The target is a relaxase/mobilization nuclease domain-containing protein from Enterobacterales.

Target sequence: MKGYVAKSGKSFKNRVKYILKDDHDFICSNMASDYNNVSDLTDEFKTVSSFRQDIKKPVFHAFLSLPKDEKLTDEKWQEIAKDYLKEMNIDIEKHQYICVRHKDTDQDHIHIVANRVGLDGSVWHGQHSAFNTIAACERLEVKHSLTITQSLKGRKSDISAPTKAEIEQALRTGEKPARLVIQNALQAALVDKPDLSTFLERLQAVGIEPAFNVASTGNVAGVSFGIKNNEKKIFFFKGSSLGKKNSVGTQLRQR

Starting minibinder: MTYEELMAKYKKYGKRYRSPEAQNDPKLQRRITRLLILLRDKARKVAESGDDSEAAEARRRRFNQ

In silico complex, binder last:
Amino acid sequence: MKGYVAKSGKSFKNRVKYILKDDHDFICSNMASDYNNVSDLTDEFKTVSSFRQDIKKPVFHAFLSLPKDEKLTDEKWQEIAKDYLKEMNIDIEKHQYICVRHKDTDQDHIHIVANRVGLDGSVWHGQHSAFNTIAACERLEVKHSLTITQSLKGRKSDISAPTKAEIEQALRTGEKPARLVIQNALQAALVDKPDLSTFLERLQAVGIEPAFNVASTGNVAGVSFGIKNNEKKIFFFKGSSLGKKNSVGTQLRQR
Amino acid sequence: MTYEELMAKYKKYGKRYRSPEAQNDPKLQRRITRLLILLRDKARKVAESGDDSEAAEARRRRFNQ
Repeated sequence: MKGYVAKSGKSFKNRVKYILKDDHDFICSNMASDYNNVSDLTDEFKTVSSFRQDIKKPVFHAFLSLPKDEKLTDEKWQEIAKDYLKEMNIDIEKHQYICVRHKDTDQDHIHIVANRVGLDGSVWHGQHSAFNTIAACERLEVKHSLTITQSLKGRKSDISAPTKAEIEQALRTGEKPARLVIQNALQAALVDKPDLSTFLERLQAVGIEPAFNVASTGNVAGVSFGIKNNEKKIFFFKGSSLGKKNSVGTQLRQR
Repeated sequence: MTYEELMAKYKKYGKRYRSPEAQNDPKLQRRITRLLILLRDKARKVAESGDDSEAAEARRRRFNQ
């Protein structure tokens, strides 16, 4: 199990909105608000953080991911999430949190958002939180009999969990990570091995733009796929970087 | 926060404290109670300080009557 800590944040709204966006399973929380209500959860977080206005970045955001083809039950994820918070010395009797599971990758993963300001006015400082998360995940691998992630070093996933950089970009733009959107759309569009015309129609229906790299011989040397974000920026990824060569490259060559 | 905003939140979470959900969950009740105490103490401090926002709001109410 690998864990990452996103940059400390100023806005609970942006973090709650991100983690509750689209396909998610609720895992656990200690908050009084309804679990899918962005506005009420944000208000509850901010009510507590507002009593320590000296804390400019009260949002703690972590995410924990499993290797490809490993999945946990919601009940097991609840245990792991609470144990992670305990390993990080985040006292859930004082600190608000919410944990959700995302389903947009082939790596099972959860997001945890917590308030660094406690209900008693205390502050969780989170020094070295990225390093401490690595140590916590190693202990949780042993405690919960999970796969030791060093044994999986160098194994590749078709749709890997989001990176720290991808999460931070998504938080800035208010959009899902562009790589994940494109990879999921390509996987869905290729599920029944369509002809090229049908494949392109499916991609256009969800806002994915192909860009063909045509060699001087007139042959198609490669393809890139792009999506526009809410800032109208087009993100392009090479087809070879978005999946197995035999899934995307084979379909395009068969046209 | 204004006194009125603090009291609105106090009423909101007071309603949640009395909910069947909270009545059957002692840990949830404890968390709501700590939040209610925090809100009440903050509201008292705002009322005692004579916050300029509060005074301006009171003047606006009198002016509009």

All structures and binding changes described here are computed, and none is confirmed by measurement.

## Variant 1: positions 6, 9 and 39

The starting binder receives p.Leu6Asp + p.Lys9Gln + p.Leu39Arg. In helix 1, Leu6 rests against target Phe51, and Lys9 forms a salt bridge with target Asp43 and a hydrogen bond with target Thr47. Leu39, in helix 3, also touches that threonine.

Predicted binding is far weaker than that of the starting design, and no reliable binding arrangement emerges. Charging two nonpolar contacts while removing a salt bridge plausibly costs too much, though the effects cannot be separated.

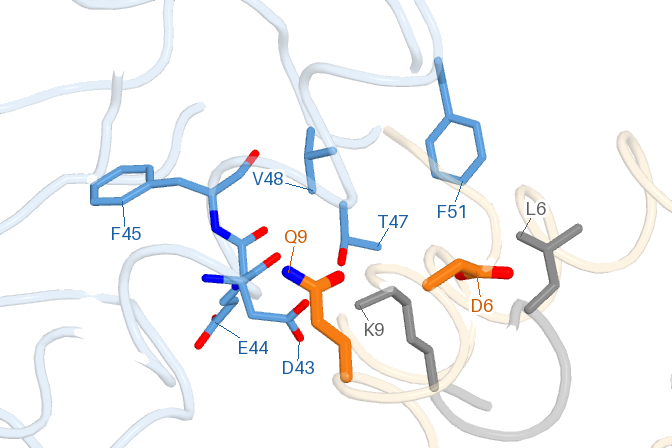
Overlay of p.Leu6Asp and p.Lys9Gln on the earlier pose near target Asp43, Thr47 and Phe51, with old side chains gray, new ones orange and target residues blue. Dashes in these pictures mark polar contacts in a single prediction; only those that persist from model to model count as bonds in the text.

## Variant 2: position 32

The mutation p.Ile32Val shortens a helix 3 side chain lying against Ala32 in a target loop.

Predicted binding improves greatly, making this the current lead. Valine keeps the contact, while binder Arg31 gains contacts with target Met31 and Ala32 and moves its backbone hydrogen bond from target Asn30 to Ser29. Binder Leu35 leaves target Leu119. One methyl group fewer may let the helix settle closer to the loop.

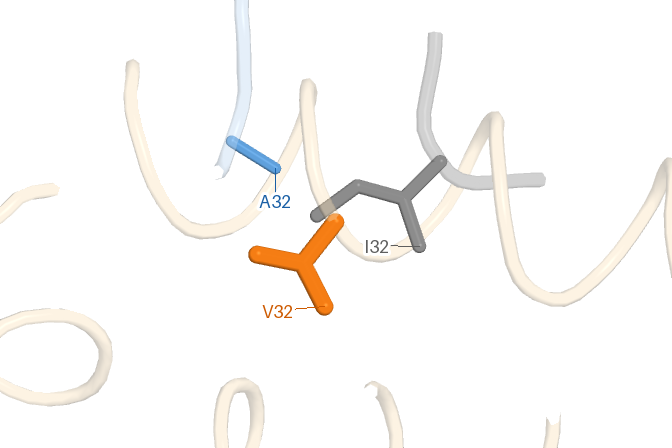
The p.Ile32Val site beside target Ala32.

## Variant 3: positions 34, 35 and 42

Next comes p.Arg34Met + p.Leu35Arg + p.Lys42Leu, all in helix 3. Arg34 hydrogen-bonds to the backbone of target Glu93 and touches Leu119, while Leu35 and Lys42 meet target Glu44 and Phe51, respectively.

For predicted binding, the combination is highly detrimental. The binder sits differently, and none of the new residues holds a lasting target contact, suggesting that this helix face helps set the orientation.

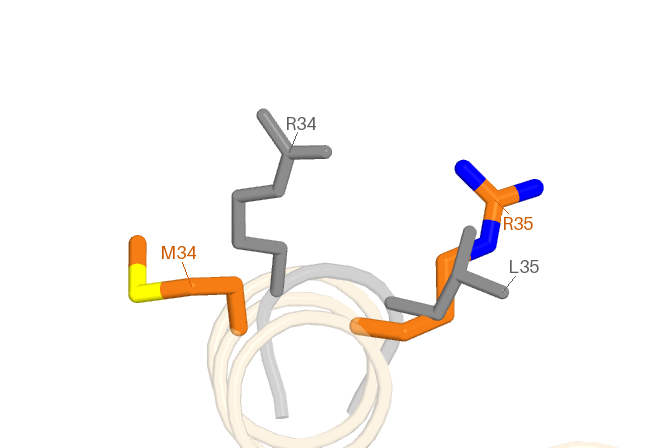
Overlay showing p.Arg34Met and p.Leu35Arg, with no target residue close enough to draw.

## Variant 4: positions 31, 38 and 39

In p.Arg31Glu + p.Leu38Asp + p.Leu39Lys, the original Arg31 lies along the target from Ser29 to Ala32, Leu38 contacts target Phe51, and Leu39 grazes target Thr47.

The binder is expected to bind far less tightly, and its placement becomes uncertain. Glutamate may be repelled by this acidic surface, and the other two charges may be costly to bury.

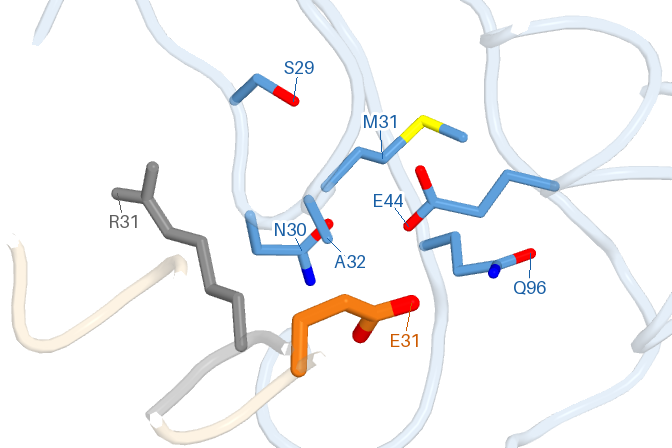
Overlay of p.Arg31Glu on the earlier pose near target Ser29, Asn30, Met31 and Ala32.

## Variant 5: position 42

The mutation p.Lys42Gln replaces a lysine resting on the ring of target Phe51.

The predicted outcome is a decline. Glutamine still touches the ring, so the contacts do not explain the loss; lysine's positive charge or longer chain may help in this setting.

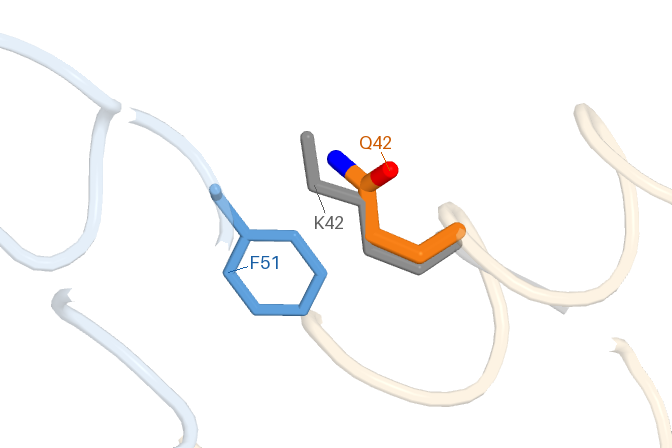
The p.Lys42Gln site beside target Phe51.

## Variant 6: position 38

With p.Leu38Gly, helix 3 gives up a side chain that leans on target Phe51.

Modelled binding is stronger than that of the current lead, so Gly38 joins Val32 in the design. Glycine only brushes target Phe51 and Leu119, but binder Leu39 now reaches Phe51, and binder Lys42 hydrogen-bonds to its backbone. Binder Lys12 loses its salt bridge to target Asp40, and binder Arg31 its contacts with target Ser29 and Ala32. Glycine usually destabilizes helices, but here the freed space may allow a closer approach.

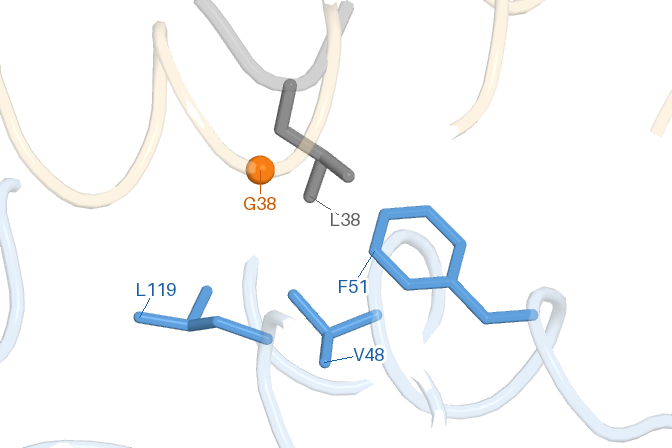
The p.Leu38Gly site near target Val48, Phe51 and Leu119.

## Variant 7: position 11

The mutation p.Lys11Asp reverses the charge of a helix 1 residue with no persistent target contact.

Predicted binding holds, and the mutation is not kept. Aspartate also stays clear of the target, which probably explains the tolerance.

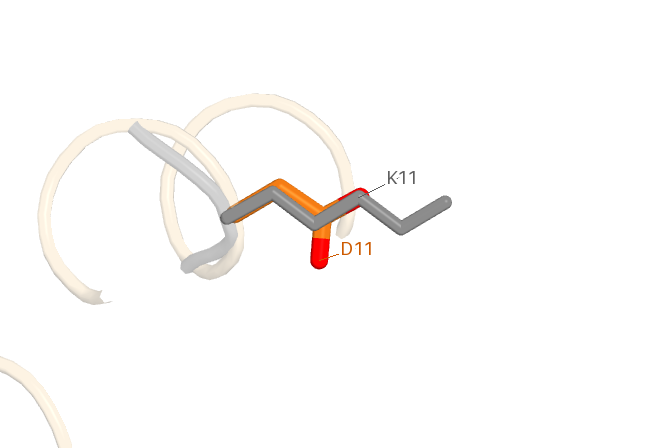
The p.Lys11Asp site, with no target residue close enough to draw.

## Variant 8: positions 13, 16 and 34

Here the mutations are p.Tyr13Ser + p.Arg16Ile + p.Arg34Asn. Tyr13 hydrogen-bonds to target Asp43 and lies against Glu44, Arg16 hydrogen-bonds to the backbone of target Ala32, and Arg34 now forms a salt bridge with target Glu93.

The set is strongly detrimental to predicted binding, leaving no dependable model of the complex. The shorter replacements probably cannot reach these partners, and isoleucine has no side-chain hydrogen-bond donor.

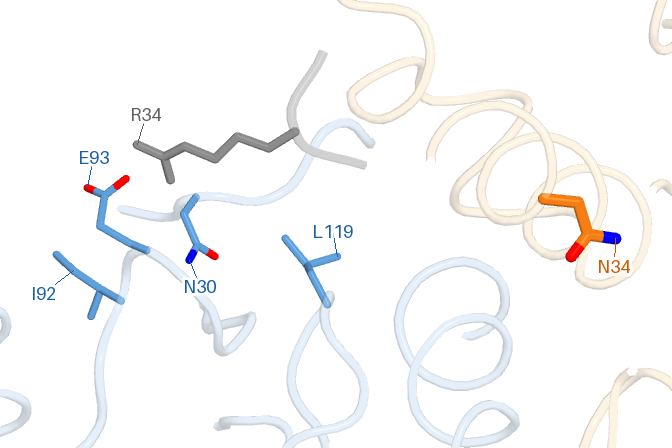
Overlay of p.Arg34Asn on the earlier pose near target Asn30, Glu93 and Leu119.

## Variant 9: position 9

The mutation p.Lys9Arg alters the residue that pairs with target Asp43 and touches Thr47.

The binder is expected to bind about as tightly, and the current lead stands. Arginine keeps the threonine contact but loses the salt bridge, while binder Leu39 gains contact with target Thr47. The bridge may be dispensable, or its loss compensated.

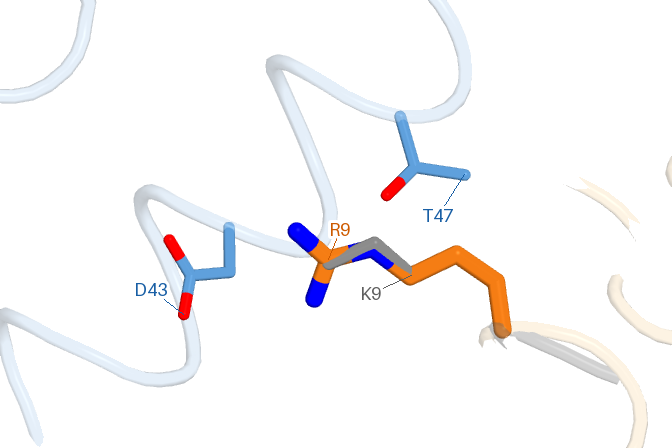
The p.Lys9Arg site beside target Asp43 and Thr47.

## Variant 10: positions 1, 28 and 35

In p.Met1Ile + p.Leu28Phe + p.Leu35Phe, the original Met1 touches target Thr47 and Ser50, Leu28 meets target Ala32, and Leu35 meets target Glu44.

The computed outcome is a steep decline. The binder shifts, and all three positions lose their hold on the target. The aromatic rings may be too bulky, although no single mutation can be blamed.

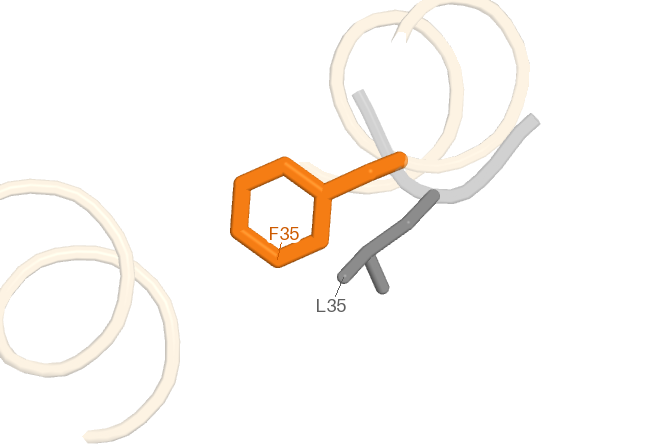
Overlay showing p.Leu35Phe, with no target residue close enough to draw.

## Variant 11: position 35

On its own, p.Leu35Ala trims the helix 3 leucine that lies against target Glu44.

Predicted binding is much weaker than that of the current lead. Alanine makes no lasting contact, and the binder adopts another orientation. Since the arginine and phenylalanine variants also shift, leucine's particular size and shape seem to seat the helix.

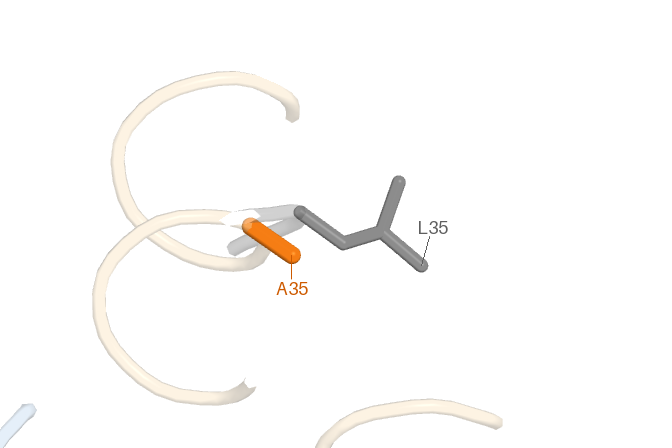
Overlay showing p.Leu35Ala, with no target residue close enough to draw.

## Variant 12: position 42

The mutation p.Lys42Leu replaces a lysine that now both touches target Phe51 and hydrogen-bonds to its backbone.

Predicted binding worsens. Leucine keeps the ring contact but lacks the hydrogen bond. Binder Met1 and Leu6 also reach Phe51, and binder Arg31 regains its bond to target Ser29, yet these gains apparently do not offset losing a polar tip.

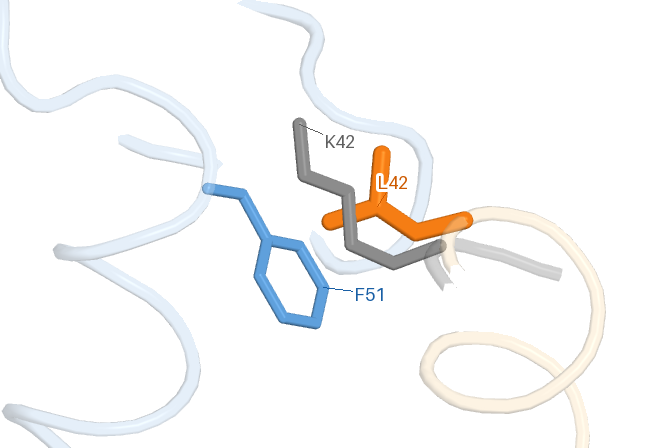
The p.Lys42Leu site beside target Phe51.

## Variant 13: positions 9, 21 and 34

The mutations p.Lys9Gln + p.Glu21Leu + p.Arg34Trp replace the salt-bridge partners of target Asp43 (Lys9) and Glu93 (Arg34), plus Glu21, which lies off the interface in helix 2.

For modelled binding, this is very detrimental. Gln9 touches and hydrogen-bonds to target Thr47, Leu21 stays away, and Trp34 only skims target Leu119. Both bridges vanish; since variant 9 tolerates losing the first, position 34 is the likelier cause, though it is not isolated.

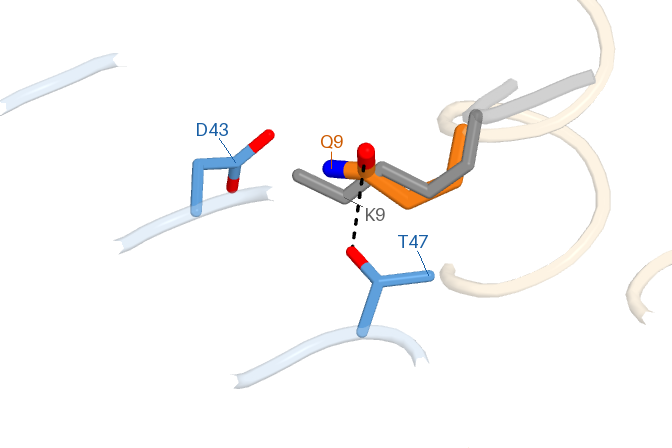
The p.Lys9Gln site beside target Asp43 and Thr47.

## Variant 14: positions 1, 38 and 39

In p.Met1Asn + p.Gly38Tyr + p.Leu39Thr, Met1 starts against target Thr47 and Ser50, Gly38 near target Phe51 and Leu119, and Leu39 against Phe51.

The binder is expected to bind less tightly. Asn1 hydrogen-bonds to target Ser50, Tyr38 reaches target Leu119 and Asp120, and Thr39 only grazes target Thr47 and Phe51. Binder Lys12 regains target Asp40, while binder Tyr13 trades target Glu44 for Thr47. The new contacts may not repay the weakened nonpolar ones.

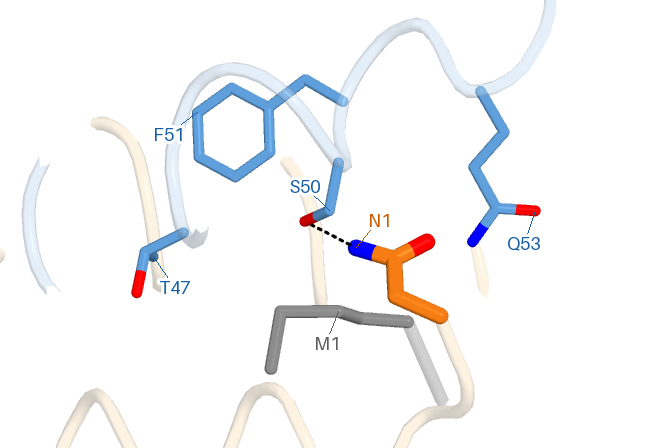
The p.Met1Asn site near target Thr47, Ser50 and Phe51.

## Variant 15: positions 28, 38 and 39

The set p.Leu28Gln + p.Gly38Ile + p.Leu39Lys alters the leucines touching target Ala32 and Phe51, respectively, and the glycine near target Phe51 and Leu119.

The predicted outcome is a severe decline, with no credible docking arrangement. As in variants 1 and 4, position 39 carries a positive charge, suggesting a poor match there, although other mutations always accompany it.

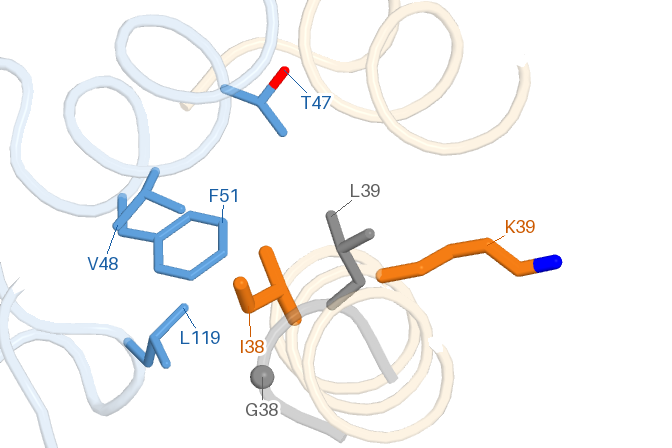
Overlay of p.Gly38Ile and p.Leu39Lys on the earlier pose near target Thr47, Val48, Phe51 and Leu119.

## Variant 16: positions 39, 42 and 45

In p.Leu39Ile + p.Lys42Gln + p.Lys45Arg, Leu39 and Lys42 initially touch target Phe51, the lysine also bonding to its backbone, while Lys45 grazes target Asp120.

Predicted binding is stronger than that of the current lead, and all three mutations are kept. Ile39 rests on target Thr47, Gln42 retains only the ring contact, and Arg45 brushes target Phe51, Asp120 and Gly121. Binder Tyr13 gains a hydrogen bond to the backbone of target Glu44. Glutamine alone is unfavorable in variant 5, so its effect may depend on its neighbors, or they may outweigh it.

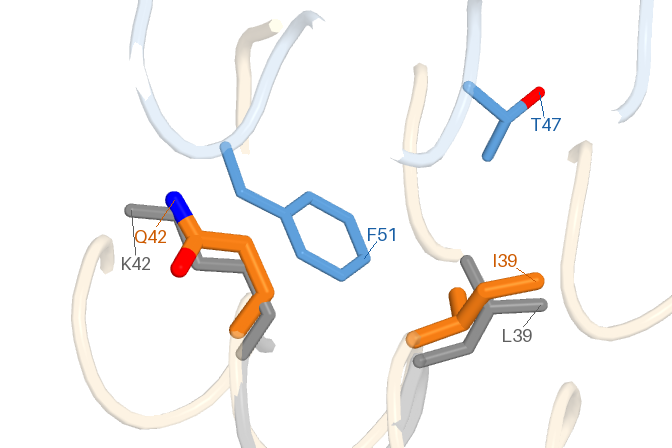
The p.Leu39Ile and p.Lys42Gln sites beside target Thr47 and Phe51.

## What the target wants

The best design overall, predicted to bind far better than the start, carries p.Ile32Val + p.Leu38Gly + p.Leu39Ile + p.Lys42Gln + p.Lys45Arg.

Final sequence: MTYEELMAKYKKYGKRYRSPEAQNDPKLQRRVTRLLIGIRDQARRVAESGDDSEAAEARRRRFNQ

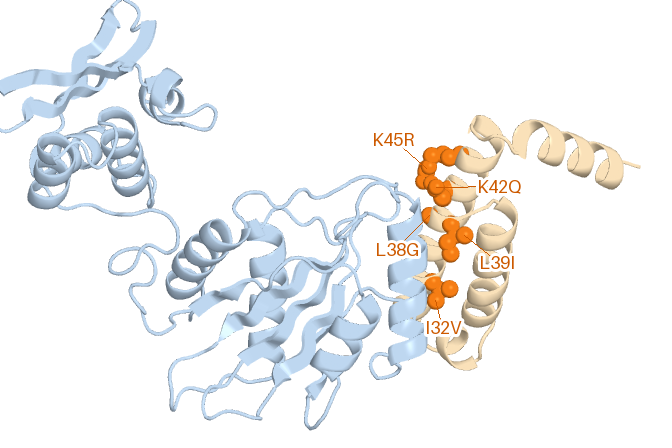
The final complex, with the target pale blue, the binder pale orange and side chains differing from the start as orange spheres.

The predictions favor a closely fitting, largely aliphatic face on binder helix 3. Single mutations support valine at 32 against target Ala32, leucine at 35 against target Glu44, and glycine at 38 near target Phe51. Position 42 does better with lysine than with leucine or glutamine against that ring, although glutamine works alongside Ile39 and Arg45.

Evidence from combined mutations favors leucine at 28, leucine or isoleucine at 39, and long polar side chains around this core: binder Tyr13 at target Asp43 and Glu44, Arg16 and Arg31 along the target's Asn30–Ala32 loop, and Arg34 at target Glu93. Binder position 9 accepts lysine or arginine. The predictions argue against resizing Leu35, restoring bulk at 38, placing a positive charge at 39, or removing several polar anchors together.